Antibody variants against a Colwellia STAS/SEC14 domain-containing protein

The target is a STAS/SEC14 domain-containing protein from an unclassified Colwellia: MIQKFASHGQCQLTLDNNIIIIDAEGPWNVEFFKQMHANLQQVVLENFININYGIIVILKGETLATQEGLDYHLYKVKHGTAKAIAINMIHSSFALTTQLEFEAVYKKAGIKNKFFSDTPTAKQWLEKELVSL

The starting antibody Fv, numbered sequentially along each chain: VH: QITLKESGPTLVKPTQTLTLTCTFSGFSLDYRNSRLSWIRQPPGKALEWLASIDDPDEKYYNPSLKSRLTVTKDTSKNQVVLTMTNMDPVDTATYYCARELFGGMLYWGQGTLVTVSS VL: DIQMTQSPSSLSTSVGDRVTITCRASQDIGFAFAWYQQKPGKAPKLLIYDISVLNSGVASRFSGSGSGTDFTFTISSLQPEDVATYFCQQSHSFPRTFGQGTKLEIK

Predicted structure:
Amino acid sequence: MIQKFASHGQCQLTLDNNIIIIDAEGPWNVEFFKQMHANLQQVVLENFININYGIIVILKGETLATQEGLDYHLYKVKHGTAKAIAINMIHSSFALTTQLEFEAVYKKAGIKNKFFSDTPTAKQWLEKELVSL
Amino acid sequence: QITLKESGPTLVKPTQTLTLTCTFSGFSLDYRNSRLSWIRQPPGKALEWLASIDDPDEKYYNPSLKSRLTVTKDTSKNQVVLTMTNMDPVDTATYYCARELFGGMLYWGQGTLVTVSS
Amino acid sequence: DIQMTQSPSSLSTSVGDRVTITCRASQDIGFAFAWYQQKPGKAPKLLIYDISVLNSGVASRFSGSGSGTDFTFTISSLQPEDVATYFCQQSHSFPRTFGQGTKLEIK
């Protein structure tokens, strides 16, 4: 029996047309990623089952994750259906480390990804990706 | 509403080629990591995965049956076709198509029983 | 190929009893593990994915646990409608492979 741990970190999901915005404050453990991905999957099944969509993640605070959390995140993104992901880390206390870790995850998962310093620019990029095939 | 339905012959003679069509609605295979899989189940026995096809046109086959299997898709008709050559009575089974999504077989057709006998 | 070994092959117990079914993978499959329910004449239904996550609409009496190679499926209090065959499945690698199933019956 694995000891149950409380979720570490917080997130809020909002919709902007065909873009899901995930505002997440670290640090994060595997329990956080399990809850976040379960919520994300529900939103996708309810809203985007037949529509290409993009994701913006806003990573805030102590943006560090456990290795088990990153491994689970990789697994879920690799099986995910989003067309592309934009990452905004302007409010991260660990931006360089976070970029290295999350960029490696997204590249290994095979999802098109790009890092931004603001959400409006991330939205413009995603809107272009969503109309291209 | 997502639906999948298998169609094709229900009786096939030994050595003949089986062709099954999965017609689906409510989704597209042009969707990242959206995969259609063929699975069979002999009466009273375990499920056996046969083949999968996803975007853009990646195909995966059960190695033990690879020489006998072909899977193709026709996106204009929302159809995936499975062809299995040299049928034998041991291939008698219910054949399912299923949509694999998020790493699981989330939506299944009702299945079609194919009997192989002379 | 990753072999999935499921036990027991059949189980007969009473309404309200706790049911436990186990599944072992021949190698570490990470999180890529699911449980299905199949009633006679019907297609399988996905109950649990990612080892322990209940699919939408699945009753809370169902649960899954485990890690790596050893996985457990539990029904906390068996109900009459739970009579079915239960299968485990790995999605870590191709070919996708299933356990042989556990037929669950009520005494």
């Amino acid at each position: 029996m694995i000891q149950k741990f409380a979720s570490h970190g917080q997130c809020q999901l909002t919709l902007d047309n065909n873009i899901i915005i995930i505002d997440a404050e670290g640090p994060w453990n595997v329990e956080f990623f399990k809850q976040m991905h379960a919520n994300l999957q529900q939103v996708v099944l309810e809203n985007f089952i037949n529509i290409n969509y993009g994701i913006i993640v806003i990573l805030k605070g102590e943006t560090l994750a456990t290795q088990e959390g990153l491994d689970y995140h990789l697994y879920k993104v690799k099986h995910g259906t989003a067309k592309a992901i934009a990452i905004n880390m302007i409010h991260s206390s660990f931006a360089l480390t976070t970029q290295l870790e999350f960029e490696a995850v997204y590249k290994k998962a095979g999802i098109k990804n790009k890092f931004f310093s603001d959400t409006p620019t991330a939205k413009q990029w995603l809107e272009k990706e969503l109309v291209s095939l | 509403q997502i639906t999948l339905k298998e169609s094709g012959p229900t009786l096939v003679k030994p050595t003949q080629t089986l062709t099954l069509t999965c017609t689906f609605s409510g989704f597209s295979l042009d969707y990242r990591n959206s995969r259609l899989s063929w699975i069979r189940q002999p009466p009273g026995k375990a499920l056996e995965w046969l083949a999968s096809i996803d975007d853009p046109d990646e195909k995966y086959y059960n190695p033990s049956l690879k020489s006998r299997l072909t899977v193709t898709k026709d996106t204009s008709k929302n159809q995936v076709v499975l062809t299995m050559t040299n049928m034998d009575p041991v291939d008698t089974a219910t054949y399912y198509c299923a949509r694999e999504l998020f790493g699981g077989m989330l939506y299944w057709g009702q299945g079609t029983l194919v009997t192989v006998s002379s | 190929d990753i072999q999935m070994t499921q036990s027991p092959s059949s189980l007969s117990t009473s309404v309200g009893d706790r049911v436990t079914i186990t599944c072992r993978a021949s190698q570490d499959i990470g999180f890529a593990f699911a449980w299905y329910q199949q009633k006679p004449g019907k297609a399988p239904k996905l109950l649990i994915y990612d080892i322990s996550v209940l699919n939408s609409g699945v009753a809370s009496r169902f649960s899954g646990s485990g890690s790596g190679t050893d996985f457990t499926f539990t029904i906390s209090s068996l109900q009459p409608e739970d009579v079915a065959t239960y299968f485990c499945q790995q999605s870590h690698s191709f070919p996708r492979t299933f356990g042989q199933g556990t037929k669950l019956e009520i005494k």

All structures and outcomes here are computed from models of the binding interface rather than measured.

Q: Light-chain Ser56, in CDR-L2, grazes target Gln42. Would ordering Ser56Gln give me a better predicted binder than the starting design, our first reference?

A: No, an equivalent one, so the reference stays. Glutamine also only grazes target Gln42, and its extra length seems to add nothing.

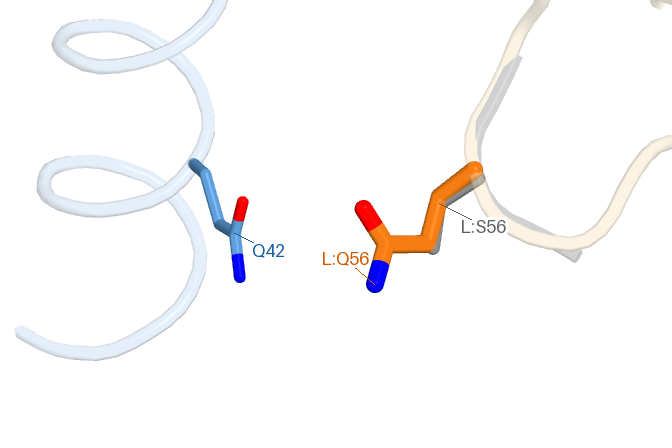
Light-chain Ser56Gln beside target Gln42, with the old side chain gray, the new one orange and target residues blue. Each close-up shows one of several predicted models, with close polar atoms joined by dashes; the discussion ignores those that don't recur across predictions.

Q: Heavy-chain Leu106, in CDR-H3, rests against target Leu45. Is Leu106His predicted to bind worse than the reference?

A: Yes, worse. Histidine leaves target Leu45 and only brushes Gln41. The more polar ring is probably a poor substitute in a hydrophobic contact between two leucines.

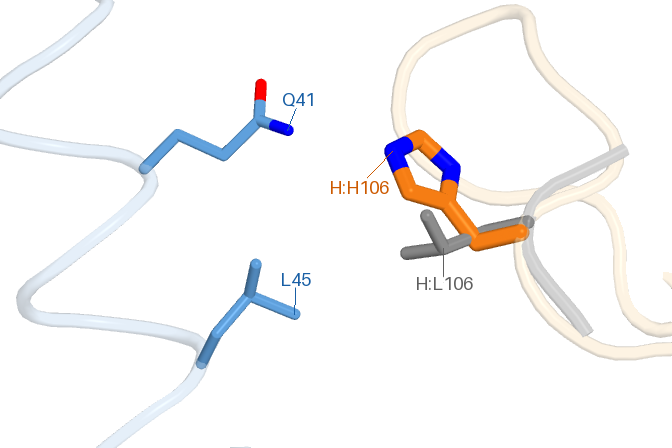
Heavy-chain Leu106His with target Gln41 and Leu45.

Q: Heavy-chain Arg32, in CDR-H1, hydrogen-bonds to the target backbone at Val77, Gly80 and Ala109 and contacts Thr81 and Ile111. Heavy-chain Gly103, in CDR-H3, skims target His79. If we introduce Arg32Asp+Gly103His, should we expect improvement?

A: No, expect a large decline. The variant cannot be placed on the target with confidence, so no contacts explain the result, and neither mutation can be blamed alone.

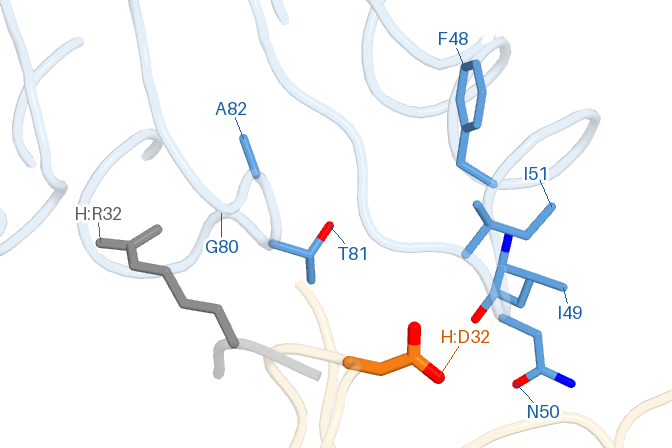
Heavy-chain Arg32Asp laid onto the earlier pose, near target Gly80, Thr81 and Ala82.

Q: Light-chain Asp50, in CDR-L2, hydrogen-bonds to target Tyr72 and Tyr75 and forms a salt bridge with Lys76. Pick the word for Asp50Leu's predicted binding: stronger or weaker?

A: Neither; about equal. The pose shifts, and leucine meets target Gln41 instead. New contacts elsewhere, including a hydrogen bond from heavy-chain Tyr31 to target Thr81, may offset the losses.

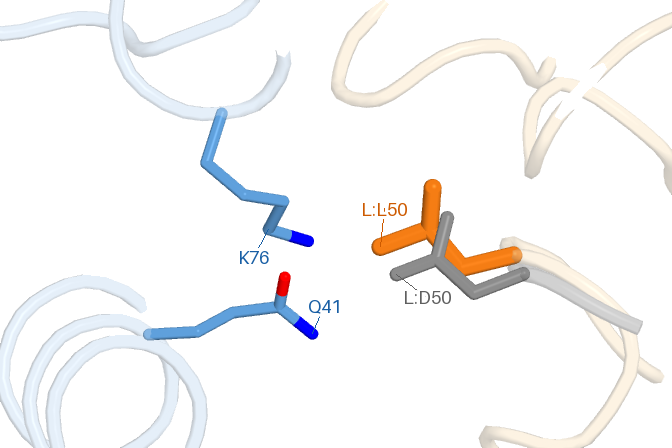
Light-chain Asp50Leu with target Gln41 and Lys76, the old binder laid onto the new pose.

Q: In heavy-chain CDR-H1, the Phe27 backbone hydrogen-bonds to target Asn50, while Arg32 holds the target backbone around Gly80. I'm considering Phe27Gln+Arg32Val. Is it modelled to bind better or worse than the reference?

A: Worse; predicted binding drops. Glutamine touches target Asn50 without the hydrogen bond, and valine just reaches target Asn52. Heavy-chain Asn33 also loses its hold on target Lys78, His79 and Gly80, a plausible cause that cannot be traced to either mutation alone.

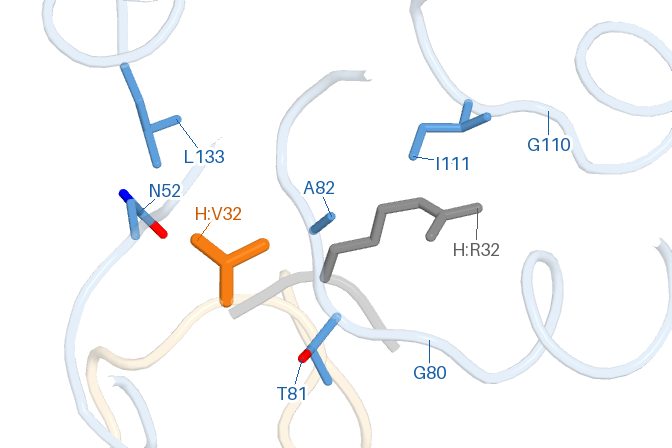
Heavy-chain Arg32Val near target Asn52, Gly80 and Thr81.

Q: Heavy-chain Asn33, in CDR-H1, hydrogen-bonds to the target backbone at Lys78 and Gly80 and lies against His79. What is Asn33Ser likely to do to binding?

A: It is predicted to diminish it. Serine keeps only the bond to target Gly80, probably because its short hydroxyl side chain cannot bridge the two backbone sites as the amide does.

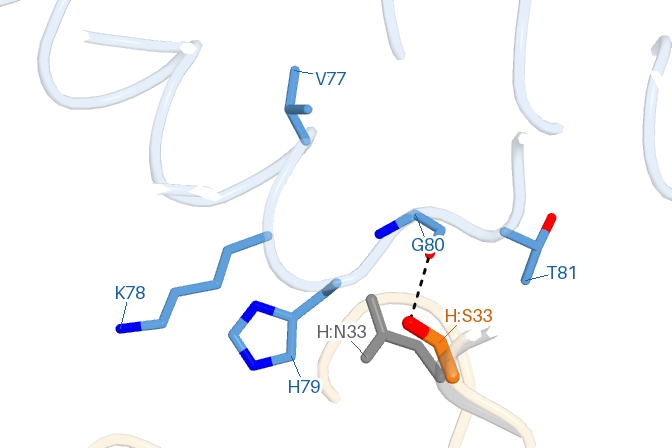
Heavy-chain Asn33Ser with target Lys78, His79 and Gly80.

Q: Heavy-chain Arg32 bonds to the target backbone at Val77, Gly80 and Ala109. Would ordering Arg32Glu give me a better predicted binder than I have now?

A: No, an equivalent one. Glutamate loses those bonds and only skirts target Thr81, Ala82 and Lys83. Arginine thus appears dispensable, perhaps because heavy-chain Asn33 keeps its hydrogen bonds and the heavy-chain Phe102 backbone gains one to target Lys76.

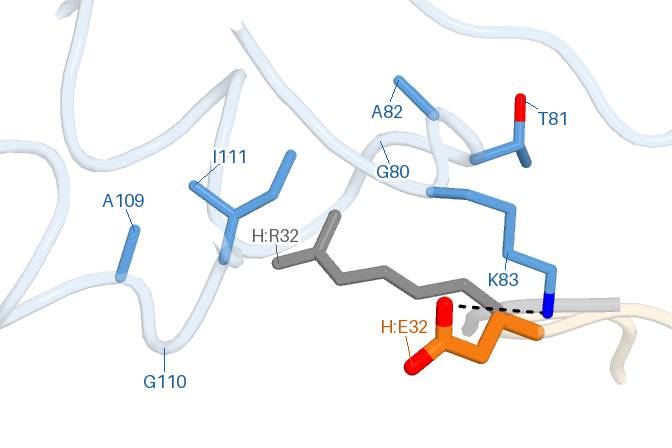
Heavy-chain Arg32Glu near target Thr81, Ala82 and Lys83.

Q: In heavy-chain CDR-H3, Arg99 contacts target Ile49, and Phe102 sits against target Gln41, Val44 and Leu45. Is Arg99Glu+Phe102Tyr predicted to bind worse than the reference?

A: No, they are comparable. Glutamate makes no lasting contact, while tyrosine keeps target Gln41 and Leu45 but loses Val44. Retaining an aromatic ring against this helix may be enough.

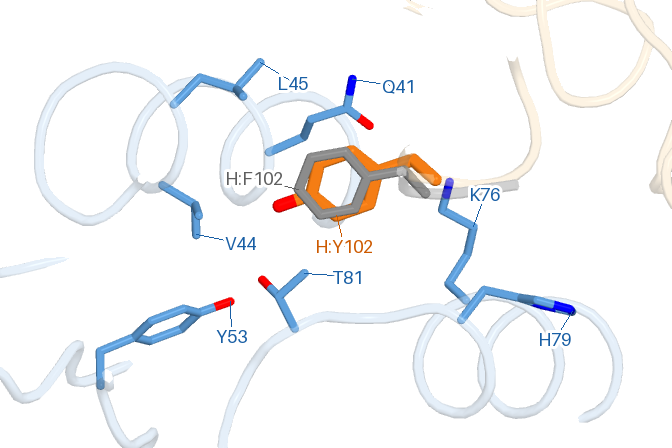
Heavy-chain Phe102Tyr with target Gln41, Val44 and Leu45.

Q: Heavy-chain Pro56, in CDR-H2, has no consistent contact with the target. If we introduce Pro56Lys, should we expect improvement?

A: Yes, improvement is expected, and this variant becomes the reference. Lysine has no consistent contact either, so the contacts do not explain the gain. Altered loop flexibility or charge is one possibility.

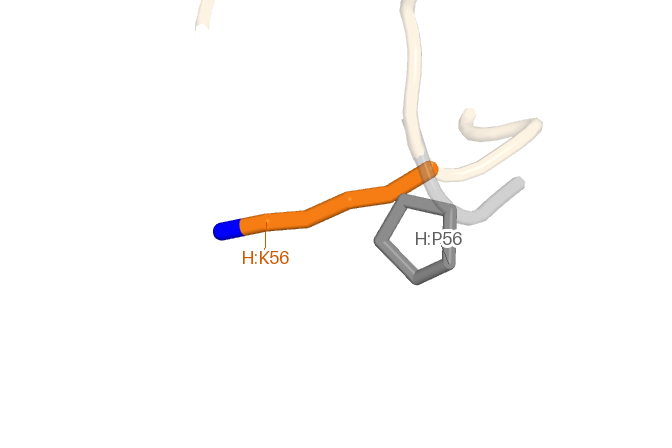
Heavy-chain Pro56Lys, with no target residue close enough to draw.

Q: Light-chain Val53, in CDR-L2, lightly touches target Ala38 and Tyr72. Which word fits Val53Phe's predicted binding: stronger or weaker?

A: Neither; about equal. The ring settles against target Lys34 and Ala38, but contacts rearrange elsewhere, with light-chain Phe31 leaving target Asp71. The gains and losses may cancel.

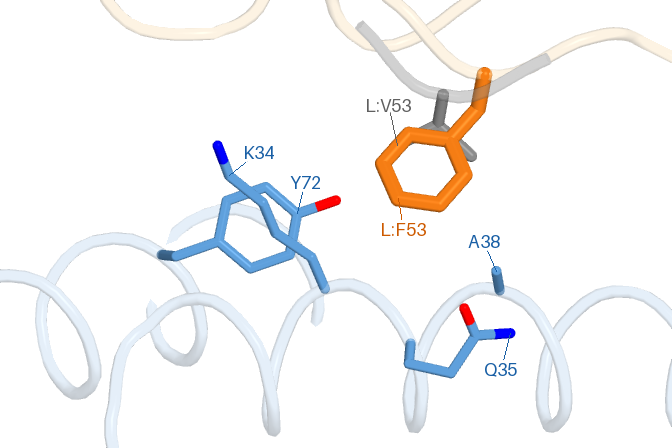
Light-chain Val53Phe with target Lys34, Ala38 and Tyr72.

Q: Light-chain Asp50 makes polar contacts with target Tyr72, Tyr75 and Lys76. I'm deciding whether to order Asp50Tyr. Is it modelled to bind better or worse than the reference?

A: Far worse; predicted binding drops sharply. Tyrosine loses the hydrogen bonds and salt bridge, only brushing target Gln41, Lys76 and His79. Leucine gives up the same bonds without penalty, so the likelier problem is fitting the large, rigid ring.

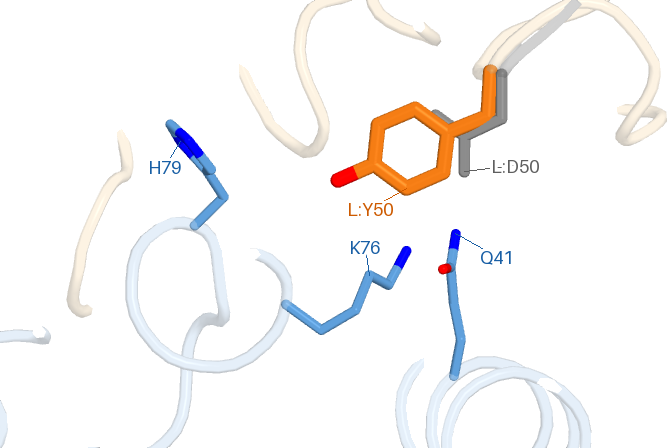
Light-chain Asp50Tyr with target Gln41, Lys76 and His79, the old binder laid onto the new pose.

Q: Light-chain Phe31, in CDR-L1, lies against target Asp71, Tyr72 and Tyr75. What is Phe31Gly likely to do to binding?

A: Likely nothing, by the prediction. Glycine keeps none of those contacts, while heavy-chain Tyr31 trades some of its partners for others. The phenyl ring apparently contributes less than its packing suggests, or the rearrangement compensates.

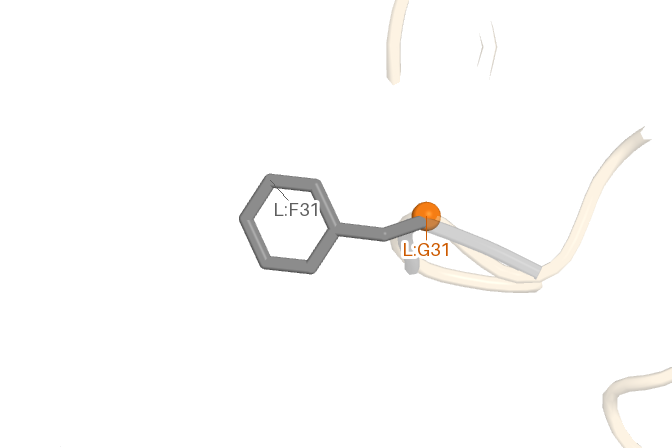
Light-chain Phe31Gly, the old binder laid onto the new pose, with no target residue close enough to draw.

Q: Heavy-chain Gly103 makes only glancing contact with target Tyr75 in the reference. Would ordering Gly103Asn give me a better predicted binder?

A: Yes, a better one, and Gly103Asn joins Pro56Lys in the reference. Asparagine hydrogen-bonds to target Tyr75 and nestles against His79. A compact amide seems to suit this spot, reaching polar aromatic residues where glycine offers no side chain.

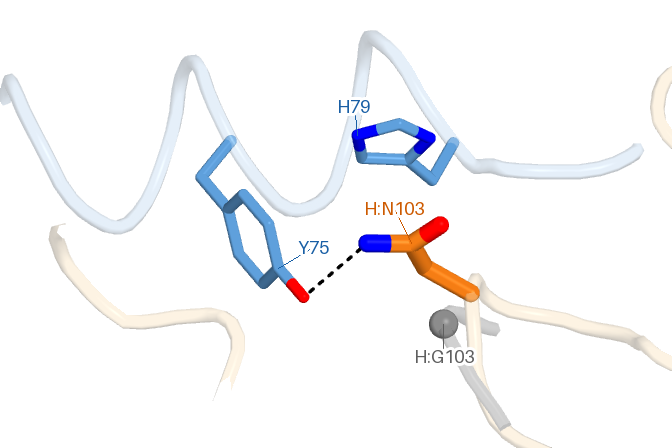
Heavy-chain Gly103Asn with target Tyr75 and His79.

Q: Heavy-chain Arg32 now bonds to the target backbone at Gly80 and Ala82, and light-chain Phe31 covers target Asp71, Tyr72 and Tyr75. Is heavy-chain Arg32Ser + light-chain Phe31Met predicted to bind worse than the reference?

A: Yes, worse. Serine touches target Thr81 and exchanges the backbone bonds for one to Lys83. Methionine keeps both target tyrosines but loses Asp71. These losses may add up, although each position tolerates a drastic single mutation in an earlier reference, so the cause is uncertain.

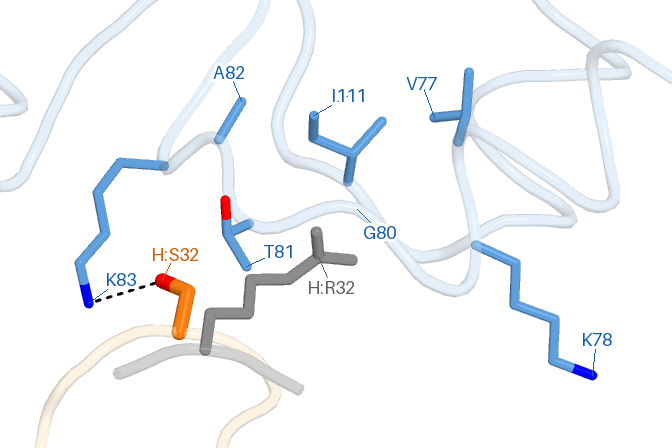
Heavy-chain Arg32Ser near target Gly80, Thr81 and Lys83.

Q: Besides its two bonds to the target backbone, heavy-chain Arg32 contacts target Thr81 and Ile111. Heavy-chain Gly104, in CDR-H3, has no regular target partner. If we introduce Arg32Lys+Gly104Leu, should we expect improvement?

A: Yes, improvement is expected, and both mutations enter the reference. Lysine keeps the contact with target Thr81 and the bond to Ala82, while leucine just reaches target Gln41. So little new contact does not clearly explain the gain, and the credit belongs to the pair.

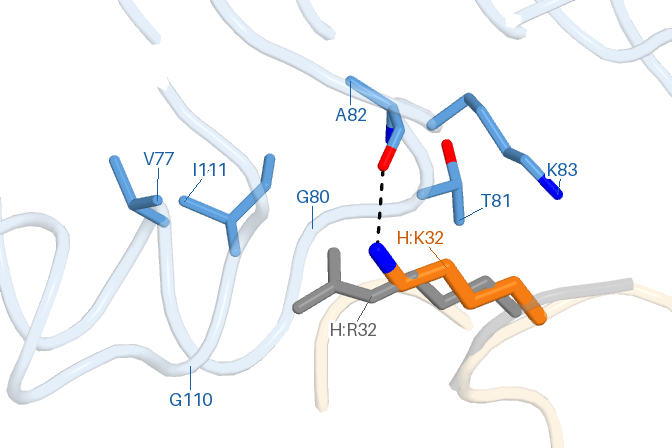
Heavy-chain Arg32Lys near target Thr81, Ala82 and Ile111.

Q: Heavy-chain Phe102 now sits among target Gln41, Val44, Leu45, Gly80 and Thr81. Pick the word for Phe102Tyr's predicted binding: stronger or weaker?

A: Neither; about equal, so phenylalanine stays. Tyrosine retains target Gln41, Leu45 and Gly80 but loses Val44 and Thr81. The shared ring probably does the work, with no net benefit from the hydroxyl.

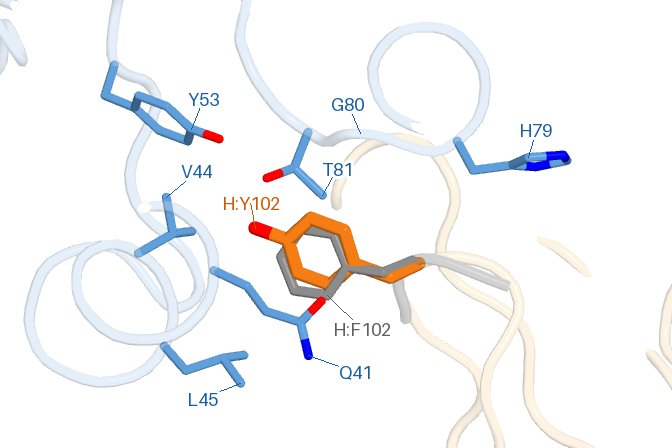
Heavy-chain Phe102Tyr with target Gln41, Leu45, Gly80 and Thr81.

The best design overall carries heavy-chain Arg32Lys+Pro56Lys+Gly103Asn+Gly104Leu. Its interface is modelled with confidence, and it is predicted to bind far better than the starting design.

Its sequence: VH: QITLKESGPTLVKPTQTLTLTCTFSGFSLDYKNSRLSWIRQPPGKALEWLASIDDKDEKYYNPSLKSRLTVTKDTSKNQVVLTMTNMDPVDTATYYCARELFNLMLYWGQGTLVTVSS VL: DIQMTQSPSSLSTSVGDRVTITCRASQDIGFAFAWYQQKPGKAPKLLIYDISVLNSGVASRFSGSGSGTDFTFTISSLQPEDVATYFCQQSHSFPRTFGQGTKLEIK

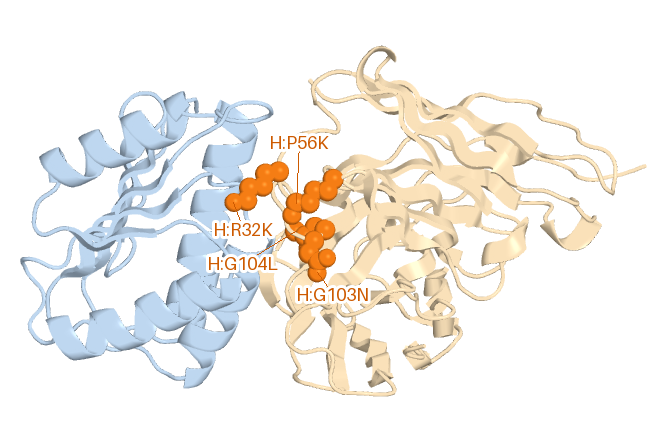
The final complex, with the target pale blue, the binder pale orange and side chains that differ from the start as orange spheres.

Against this target, the predictions favor hydrophobic side chains on the helix bearing target Gln41 and Leu45: an aromatic ring at heavy-chain 102 and leucine at heavy-chain 106. Along target Tyr75 to Gly80 they favor hydrogen-bonding amides, with heavy-chain Asn33 bridging the target backbone and heavy-chain Asn103 reaching target Tyr75. They also favor heavy-chain Lys56 and the heavy-chain pair of Lys32 and Leu104, for reasons the contacts leave open.

Many contacts do not make a residue essential, since heavy-chain Arg32, light-chain Phe31 and light-chain Asp50 each accept a very different side chain at no clear predicted cost. The predictions disfavor tyrosine at light-chain 50, histidine at heavy-chain 106 and serine at heavy-chain 33. They also count against heavy-chain Phe27Gln+Arg32Val, heavy-chain Arg32Ser + light-chain Phe31Met and, strongly, heavy-chain Arg32Asp+Gly103His.